Substitutions in a nanobody against Synechocystis glutaminase

The target is glutaminase (glsA) from Synechocystis sp.: MGIGVNSDPKVVHHQSIPKPNAMAIANYRAITTKQWQTWVEAARLQALNGKLPQYIPQLSLVDPGNFALDIGDQNGIIYEAGDTDLTFSLMSVVKPFLWLYILHHRGWQWAEQKVGDRPSHLPFNSVEQLEQDGGYPRNTMVNSGAICLAGHIPGATIEQRCENFLTWLNHTAQCQLWLDQELLASVHSLPNPRNLAIAHLLAAKGYVEDATLALETYNQLCCLSGCLKDLFKLGLMLQCPQPPLQPDTTARVKATMAKAGLYEMSEAFFRRTGFICKSGVSGLILACLPAPSPTIFACYSPPLNEEGNPVAPLALLEFLAEFTSRN

The starting nanobody, numbered sequentially along its chain, is: EVQLVESGGGLVQPGGSLRLSCAASGFTFSDEGIVWYRQAPGKGRELVAQIYSGGSKSYAKSVKGRFTISRDNAKNTLYLQMNSLRPEDTAVYYCGTYTRTGDTNTTYWGQGTLVTVSS

Predicted complex (target, then binder):
């Protein structure tokens, strides 16, 4: 009947955001323009030693010097830099919003039966982790969780599933995202045997009905594209949800991001900074920053470190974290 | 000790050309990305051109098509070829890098070289 008769940790999980060790309340509006410019300069210098991803040909062709930054809240932009008209794909940044979609439409009690909220200690695309867990994905920020959730978007075809999600996200966040067909063709040009194995294992264990529909829906969601304004609005939706989105729903998404949004560094970074982040291999970081007013950091810079996180956006977040810990 | 020394600045008429050099020492030049920035009087620093550790190049919109960044790893030297110069290109030009010193990574800048574009 209710959750109260279940002692399994998978089904009794409450909304849980890991506690940061030192949480500073910052006035980001007090940071001077000169200070912002100095930090952006230093962060872009660090990115000179980053690399573009090679496994998706379309992403390897972008100008590595592309850069766009917005930081702000519901009252507007605090600081903006770079070329805000640049477009980019969401890639893995779509995963929090797929989680949000499923939680909003199906509820947490249904969703926890399909995907967990535990960190993974094996790689984000590990078939072995999924096998060890009996086909139950660790969380929604790894490929197994995201493919599983994509398989539960309603629609008779892959295209209808993607359109249903895209239309909902654009209306709810007031974005103008689109499916980048050239990028999708680039994704299709290279085999991904690990994602294929994941999709088939999920279907074999009953977590999705159709492996092909789940995997290809997931592929299309990763190719949703927009500009910095769209990324900022996605962050604003997480930080300042409006009806019919419930605050509890966005809080669950942010809790998962704090645990798993930056690959291996996720929990340690959140504990140290209080910043709740999701990175994407196109060069994105979207972050929710602690402040008296809920604050959004949205940054695009294509060069990645060896772990796959964007170099300049991370460096900027480190500068912000150092600034807030001193002040 | 990381050192960056710029040279090749001077006075040039609009439409002219200059080549700037940046002599680098104290780090493994061929492994590191390196940049040209400039600062005009009364203005903030602005990016001009970059060369990434993998060899890719990027330019500010204001100079694309007119300026060319290059490097000579045998001489540990970065270059900026500036063609079709305009009065608004007047600035002190700096080269910069981010590299390891001991246990820490940090930013290094040269002292700059002045370019004046004036008739």
């Amino acid at each position: 009947m209710g959750i109260g008769v279940n002692s399994d940790p998978k089904v009794v999980h409450h909304q849980s955001i890991p506690k940061p060790n030192a949480m500073a309340i910052a006035n980001y509006r007090a940071i001077t323009t000169k200070q912002w410019q100095t930090w952006v300069e230093a962060a872009r210098l660090q990115a000179l030693n980053g690399k573009l991803p090679q496994y998706i040909p379309q992403l390897s062709l972008v100008d590595p010097g592309n850069f766009a930054l917005d930081i702000g809240d519901q009252n507007g932009i605090i600081y903006e830099a770079g070329d805000t008209d640049l477009t980019f794909s969401l890639m893995s940044v779509v995963k929090p919003f797929l989680w949000l979609y499923i939680l909003h439409h199906r509820g947490w009690q249904w969703a926890e039966q399909k995907v967990g909220d535990r960190p993974s200690h094996l790689p984000f695309n590990s078939v072995e982790q999924l096998e060890q867990d009996g086909g139950y994905p660790r969380n929604t920020m790894v490929n197994s969780g995201a493919i599983c959730l994509a398989g539960h978007i309603p629609g008779a075809t892959i295209e209808q599933r993607c359109e249903n999600f895209l239309t909902w996200l654009n209306h709810t966040a007031q974005c103008q995202l689109w499916l980048d067909q050239e990028l999708l063709a680039s994704v299709h040009s290279l085999p991904n045997p690990r994602n294929l194995a994941i999709a088939h294992l999920l279907a074999a264990k009953g977590y999705v009905e159709d492996a092909t529909l789940a995997l290809e829906t997931y592929n299309q969601l990763c190719c949703l594209s927009g500009c910095l304004k769209d990324l900022f609005k996605l962050g604003l939706m997480l930080q300042c949800p409006q009806p019919p989105l419930q605050p509890d729903t966005t809080a669950r998404v942010k809790a998962t991001m704090a645990k798993a949004g930056l690959y291996e560094m996720s929990e340690a970074f959140f504990r140290r900074t209080g910043f709740i982040c999701k990175s994407g291999v196109s060069g994105l970081i979207l972050a929710c920053l602690p402040a008296p007013s809920p604050t959004i950091f949205a940054c695009y810079s294509p060069p990645l470190n060896e772990e796959g996180n964007p170099v300049a956006p991370l460096a900027l977040l480190e500068f912000l974290a150092e600034f807030t810990s001193r002040n | 000790e990381v050192q960056l020394v710029e040279s090749g600045g001077g006075l040039v008429q609009p439409g002219g050309s200059l080549r700037l050099s940046c002599a680098a020492s104290g780090f493994t030049f061929s492994d590191e990305g390196i940049v040209w920035y400039r600062q005009a009087p009364g203005k903030g620093r602005e990016l001009v051109a970059q060369i990434y550790s993998g060899g890719s190049k990027s330019y500010a919109k204001s100079v694309k098509g007119r300026f060319t960044i290059s490097r000579d790893n045998a001489k540990n030297t970065l270059y900026l070829q500036m063609n079709s110069l305009r009065p608004e290109d007047t600035a002190v030009y700096y080269c910069g890098t981010y590299t390891r010193t001991g246990d820490t990574n940090t930013t290094y800048w040269g002292q700059g070289t002045l370019v004046t574009v004036s008739s």

Every structure and effect on binding described here is a computational prediction, plausible perhaps, but not measured.

The first step changes isoleucine 34 to valine in CDR1, and is expected to make little difference. Either side chain only grazes the target's Leu48. Elsewhere, the nanobody's Val35 slips away from Leu48, and the backbone of its Tyr98 loses a hydrogen bond to the target's Asn49, at no apparent cost. The starting design remains the parent sequence.

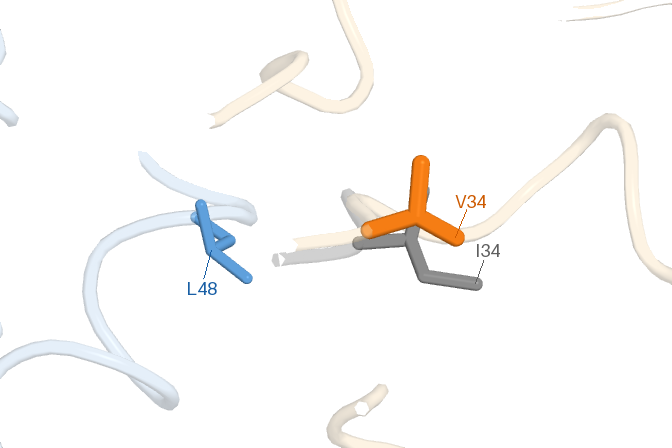
Isoleucine 34 to valine, with the old side chain in gray, the new one in orange and the target's Leu48 in blue. Throughout, dashed lines are the polar contacts of just the one model drawn; the text goes by what most predictions agree on, which may be fewer bonds.

Changing glutamine 50 to lysine in CDR2 is expected to hurt badly. Gln50 rests against the target's Leu48, whereas the lysine variant cannot be placed reliably on the target. A likely reason is that a charge is harder to bury beside a leucine than a neutral amide is. Glutamine stays.

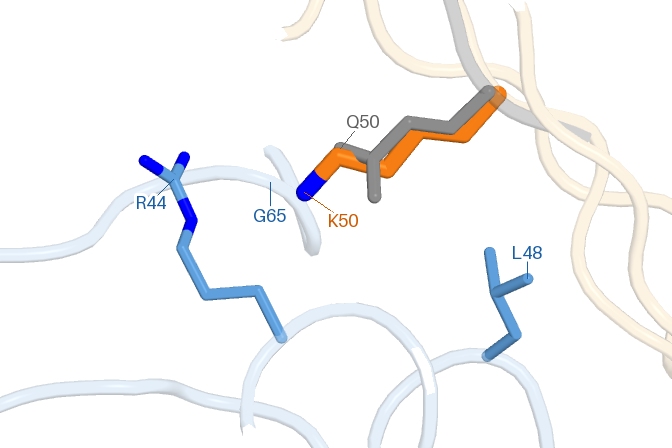
Glutamine 50 to lysine, with the target's Arg44, Leu48 and Gly65.

The next step pairs glycine 33 to isoleucine in CDR1 with glycine 96 to serine in CDR3, and predicted binding suffers greatly. In the parent sequence, the Gly33 backbone hydrogen bonds to the target's Asn49, and Gly96 just reaches the target's Leu45. The variant has no dependable binding position and is dropped. A branched side chain at 33 may crowd the target helix carrying those residues, though either substitution could be responsible.

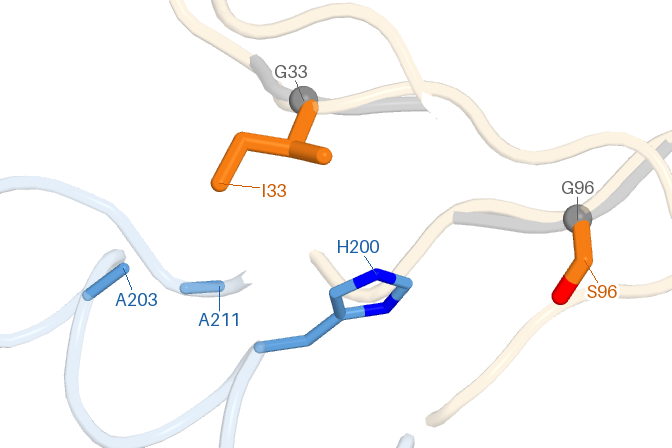
Glycine 33 to isoleucine and glycine 96 to serine, with the old binder overlaid on the new pose and the target's His200, Ala203 and Ala211.

Isoleucine 34 to methionine, together with glycine 96 to alanine, is expected to help. Before and after, position 34 only brushes the target's Leu48 and position 96 its Leu45, so the contacts do not explain the gain. A flexible methionine and an extra methyl group might improve the nanobody's internal packing. Both enter the parent sequence.

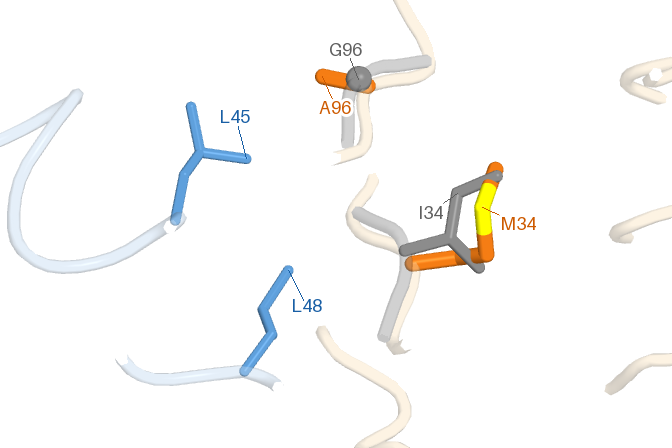
Isoleucine 34 to methionine and glycine 96 to alanine, with the target's Leu45 and Leu48.

In CDR3, aspartate 103 to asparagine is expected to hurt severely. Asp103 has no consistent contact with the target, yet with its neutral counterpart the model no longer settles on a complex. The contacts offer no explanation, although the charge might help shape the loop. Aspartate is retained.

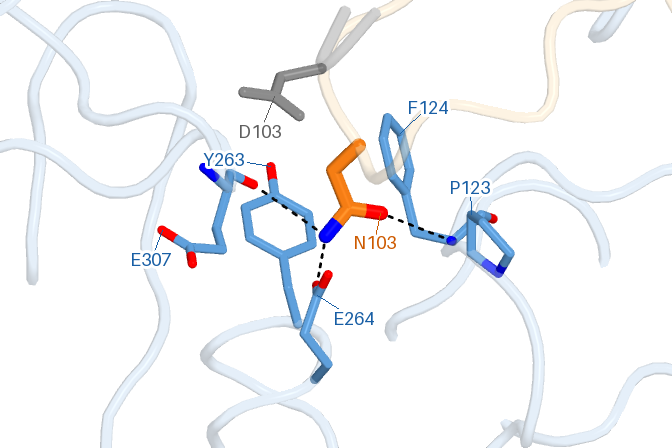
Aspartate 103 to asparagine, with the old binder overlaid on the new pose and the target's Pro123, Phe124, Tyr263, Glu264 and Glu307.

Taking methionine 34 to tryptophan is also expected to do serious harm. Methionine's light touch on the target's Leu48 gives way to an uncertain placement of the whole nanobody. Since isoleucine, valine and methionine are all accommodated, the large, rigid ring probably exceeds the space available. The parent sequence keeps Met34.

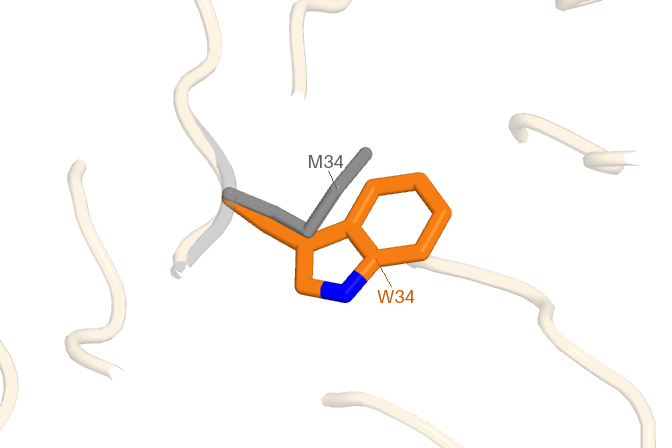
Methionine 34 to tryptophan, with the old binder overlaid on the new pose.

Next comes lysine 57 to valine in CDR2, which is expected to help. Both residues sit at the fringe of the target's loop residues Asp63 and Pro64, while the nanobody's Thr107 gains contact with the target's Ala42. The benefit may be indirect, perhaps because valine favors an extended backbone and steadies this stretch. Val57 is carried forward.

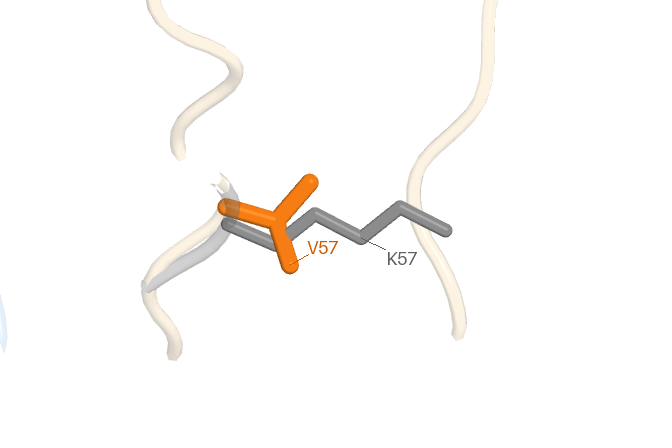
A close view of lysine 57 to valine.

Two CDR3 substitutions, tyrosine 98 to serine and threonine 107 to glutamine, together improve predicted binding. Tyr98 lies against the target's Leu45 and Gln46, and the smaller serine keeps only Leu45. Gln107 covers the target's Ala42 and Leu45, as threonine does. Meanwhile the nanobody's Asn105 comes to rest on Gln46, its Ala96 eases off Leu45, and its Tyr52 loses a hydrogen bond to the backbone of the target's Gly65. CDR3 may be settling differently along the helix, but neither substitution can be credited alone. Both join the parent sequence.

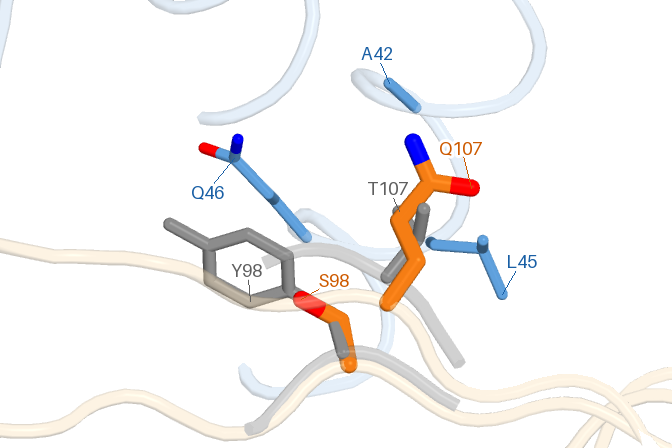
Tyrosine 98 to serine and threonine 107 to glutamine, with the target's Ala42, Leu45 and Gln46.

With serine 53 to isoleucine in CDR2, the expected result is a large loss. Ser53 nestles against the target's Asn49 and forms a backbone-to-backbone hydrogen bond with its Leu48. Such a bond holds the main chains close, plausibly leaving too little room for isoleucine. No convincing complex emerges, and serine stays.

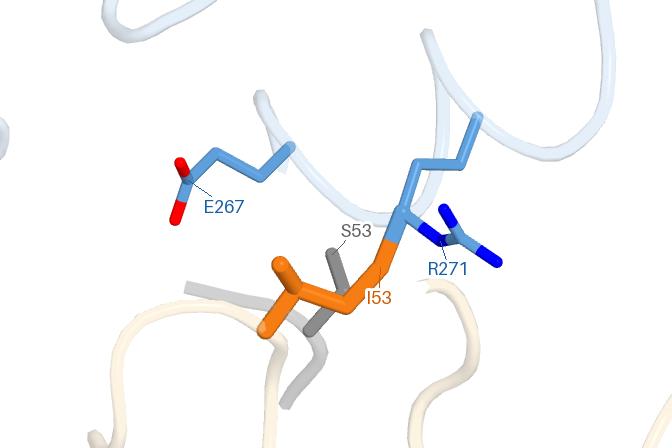
Serine 53 to isoleucine, with the old binder overlaid on the new pose and the target's Glu267 and Arg271.

Glycine 33 to methionine and valine 35 to threonine, both in CDR1, are expected to hurt a great deal. In the parent sequence, the Gly33 backbone bonds to the target's Asn49 and Val35 meets its Leu45 and Leu48. The variant cannot be positioned with confidence and is set aside. This again suggests that position 33 has little room, but threonine also brings a hydroxyl to a greasy patch, and the two effects cannot be separated.

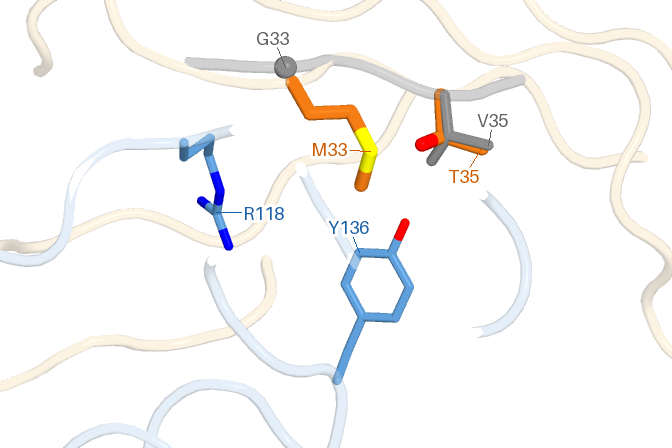
Glycine 33 to methionine and valine 35 to threonine, with the old binder overlaid on the new pose and the target's Arg118 and Tyr136.

Another CDR1 step combines glutamate 32 to tyrosine with valine 35 to alanine, and is expected to help. Both positions actually lose contact: Tyr32 lacks glutamate's hydrogen bond to the target's Asn49, and Ala35 only skims the target's Leu45 and Leu48. The nanobody's Ser53 also draws back from Asn49. In exchange, its Ala96 closes onto Leu45, and its Ser98 gains contact with the target's Gln46 and a backbone hydrogen bond to Asn49. A smaller residue at 35 may let the helix sit nearer CDR3, though tyrosine could contribute too. This becomes the parent sequence.

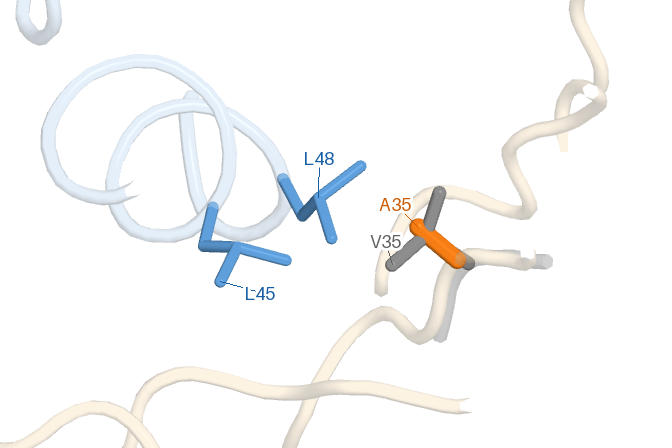
Valine 35 to alanine, with the target's Leu45 and Leu48.

Changing tyrosine 32 to glutamine and alanine 35 to valine is expected to hurt slightly. Gln32 hydrogen bonds to the target's Asn49, Val35 presses on its Leu48, and the nanobody's Ser56 meets the target's Pro64. In CDR3, however, Ala96 and Ser98 lose their close fit with the target's Leu45 and Gln46, respectively. The trade suggests that seating CDR3 matters more than these added contacts. Neither substitution is kept.

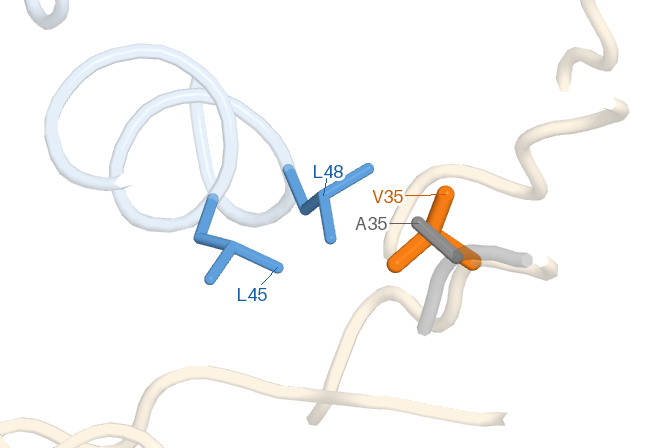
Alanine 35 to valine, with the target's Leu45 and Leu48.

Glutamine 107 to serine leaves predicted binding about where it is. The shorter side chain scarcely reaches the target's Ala42 and Leu45, which glutamine covers, and the salt bridge from the nanobody's Lys61 to the target's Asp83 disappears. Those contacts appear dispensable here. The parent sequence is unchanged.

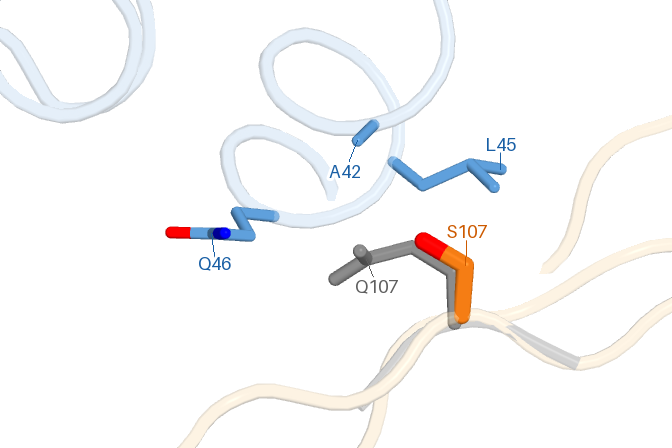
Glutamine 107 to serine, with the target's Ala42, Leu45 and Gln46.

Valine 57 to methionine is expected neither to help nor to hurt. Each makes only glancing contact with the target's Pro64. Since unbranched methionine does about as well, the earlier gain here may owe more to replacing a charged residue than to valine's shape. Valine remains.

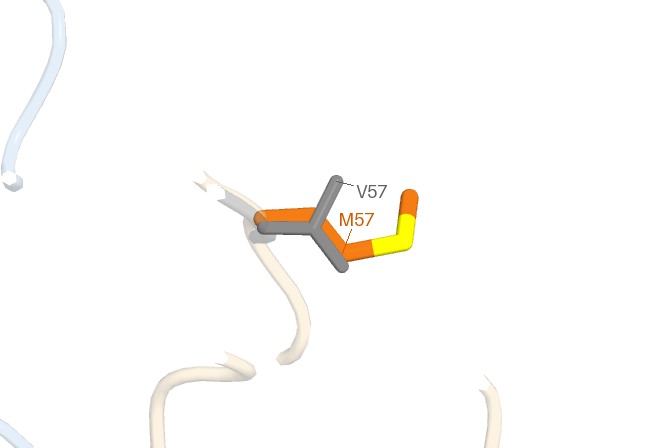
A close view of valine 57 to methionine.

The best design overall carries Tyr32, Met34, Ala35, Val57, Ala96, Ser98 and Gln107. Its interface is modelled with confidence, and it is predicted to bind far better than the start.

Its sequence is: EVQLVESGGGLVQPGGSLRLSCAASGFTFSDYGMAWYRQAPGKGRELVAQIYSGGSVSYAKSVKGRFTISRDNAKNTLYLQMNSLRPEDTAVYYCATSTRTGDTNTQYWGQGTLVTVSS

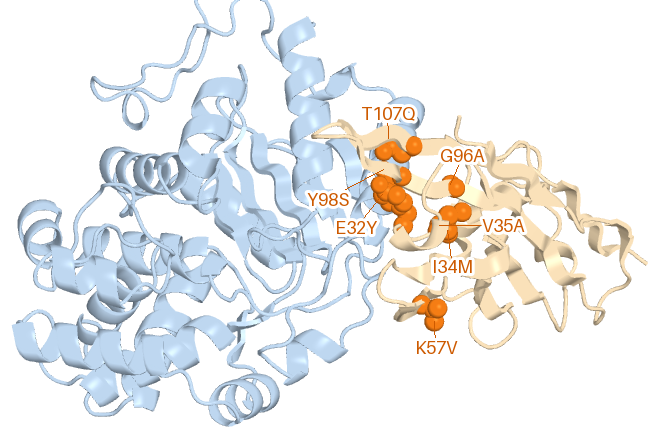
The final complex, with the target in pale blue, the nanobody in pale orange and side chains that differ from the start as orange spheres.

The predictions favor a binder that fits closely around the target's helix from Glu41 to Asn49. From the nanobody's framework, aromatic Tyr37 and Trp109 lie against Glu41, Trp109 also covers Leu45, and Arg45 forms a salt bridge with Glu41. In CDR2, Tyr52 spans the target's Ala47, Leu48, Pro64 and Pro303 and hydrogen bonds to the backbone of Pro64 and Gly65. The nanobody's Ser58 and Lys61 pair with the target's Asp63 and Asp83. None of these binder positions is varied, so their roles rest on modelled contacts alone.

Small side chains are favored where the nanobody comes closest to the helix: Gly33, Ser53 and Ser98 make backbone hydrogen bonds to the target's Leu48 or Asn49, while Ala35 and Ala96 sit by its Leu45. The nanobody's Asn105 adds a hydrogen bond to the target's Gln46. The predictions also favor neutral glutamine at binder position 50, a medium-sized nonpolar residue at 34 and an uncharged one at 57, with glutamine or serine acceptable at 107. They argue against lysine at 50, tryptophan at 34, bulk at 53 and probably 33, and asparagine in place of Asp103, even though that aspartate has no lasting contact with the target.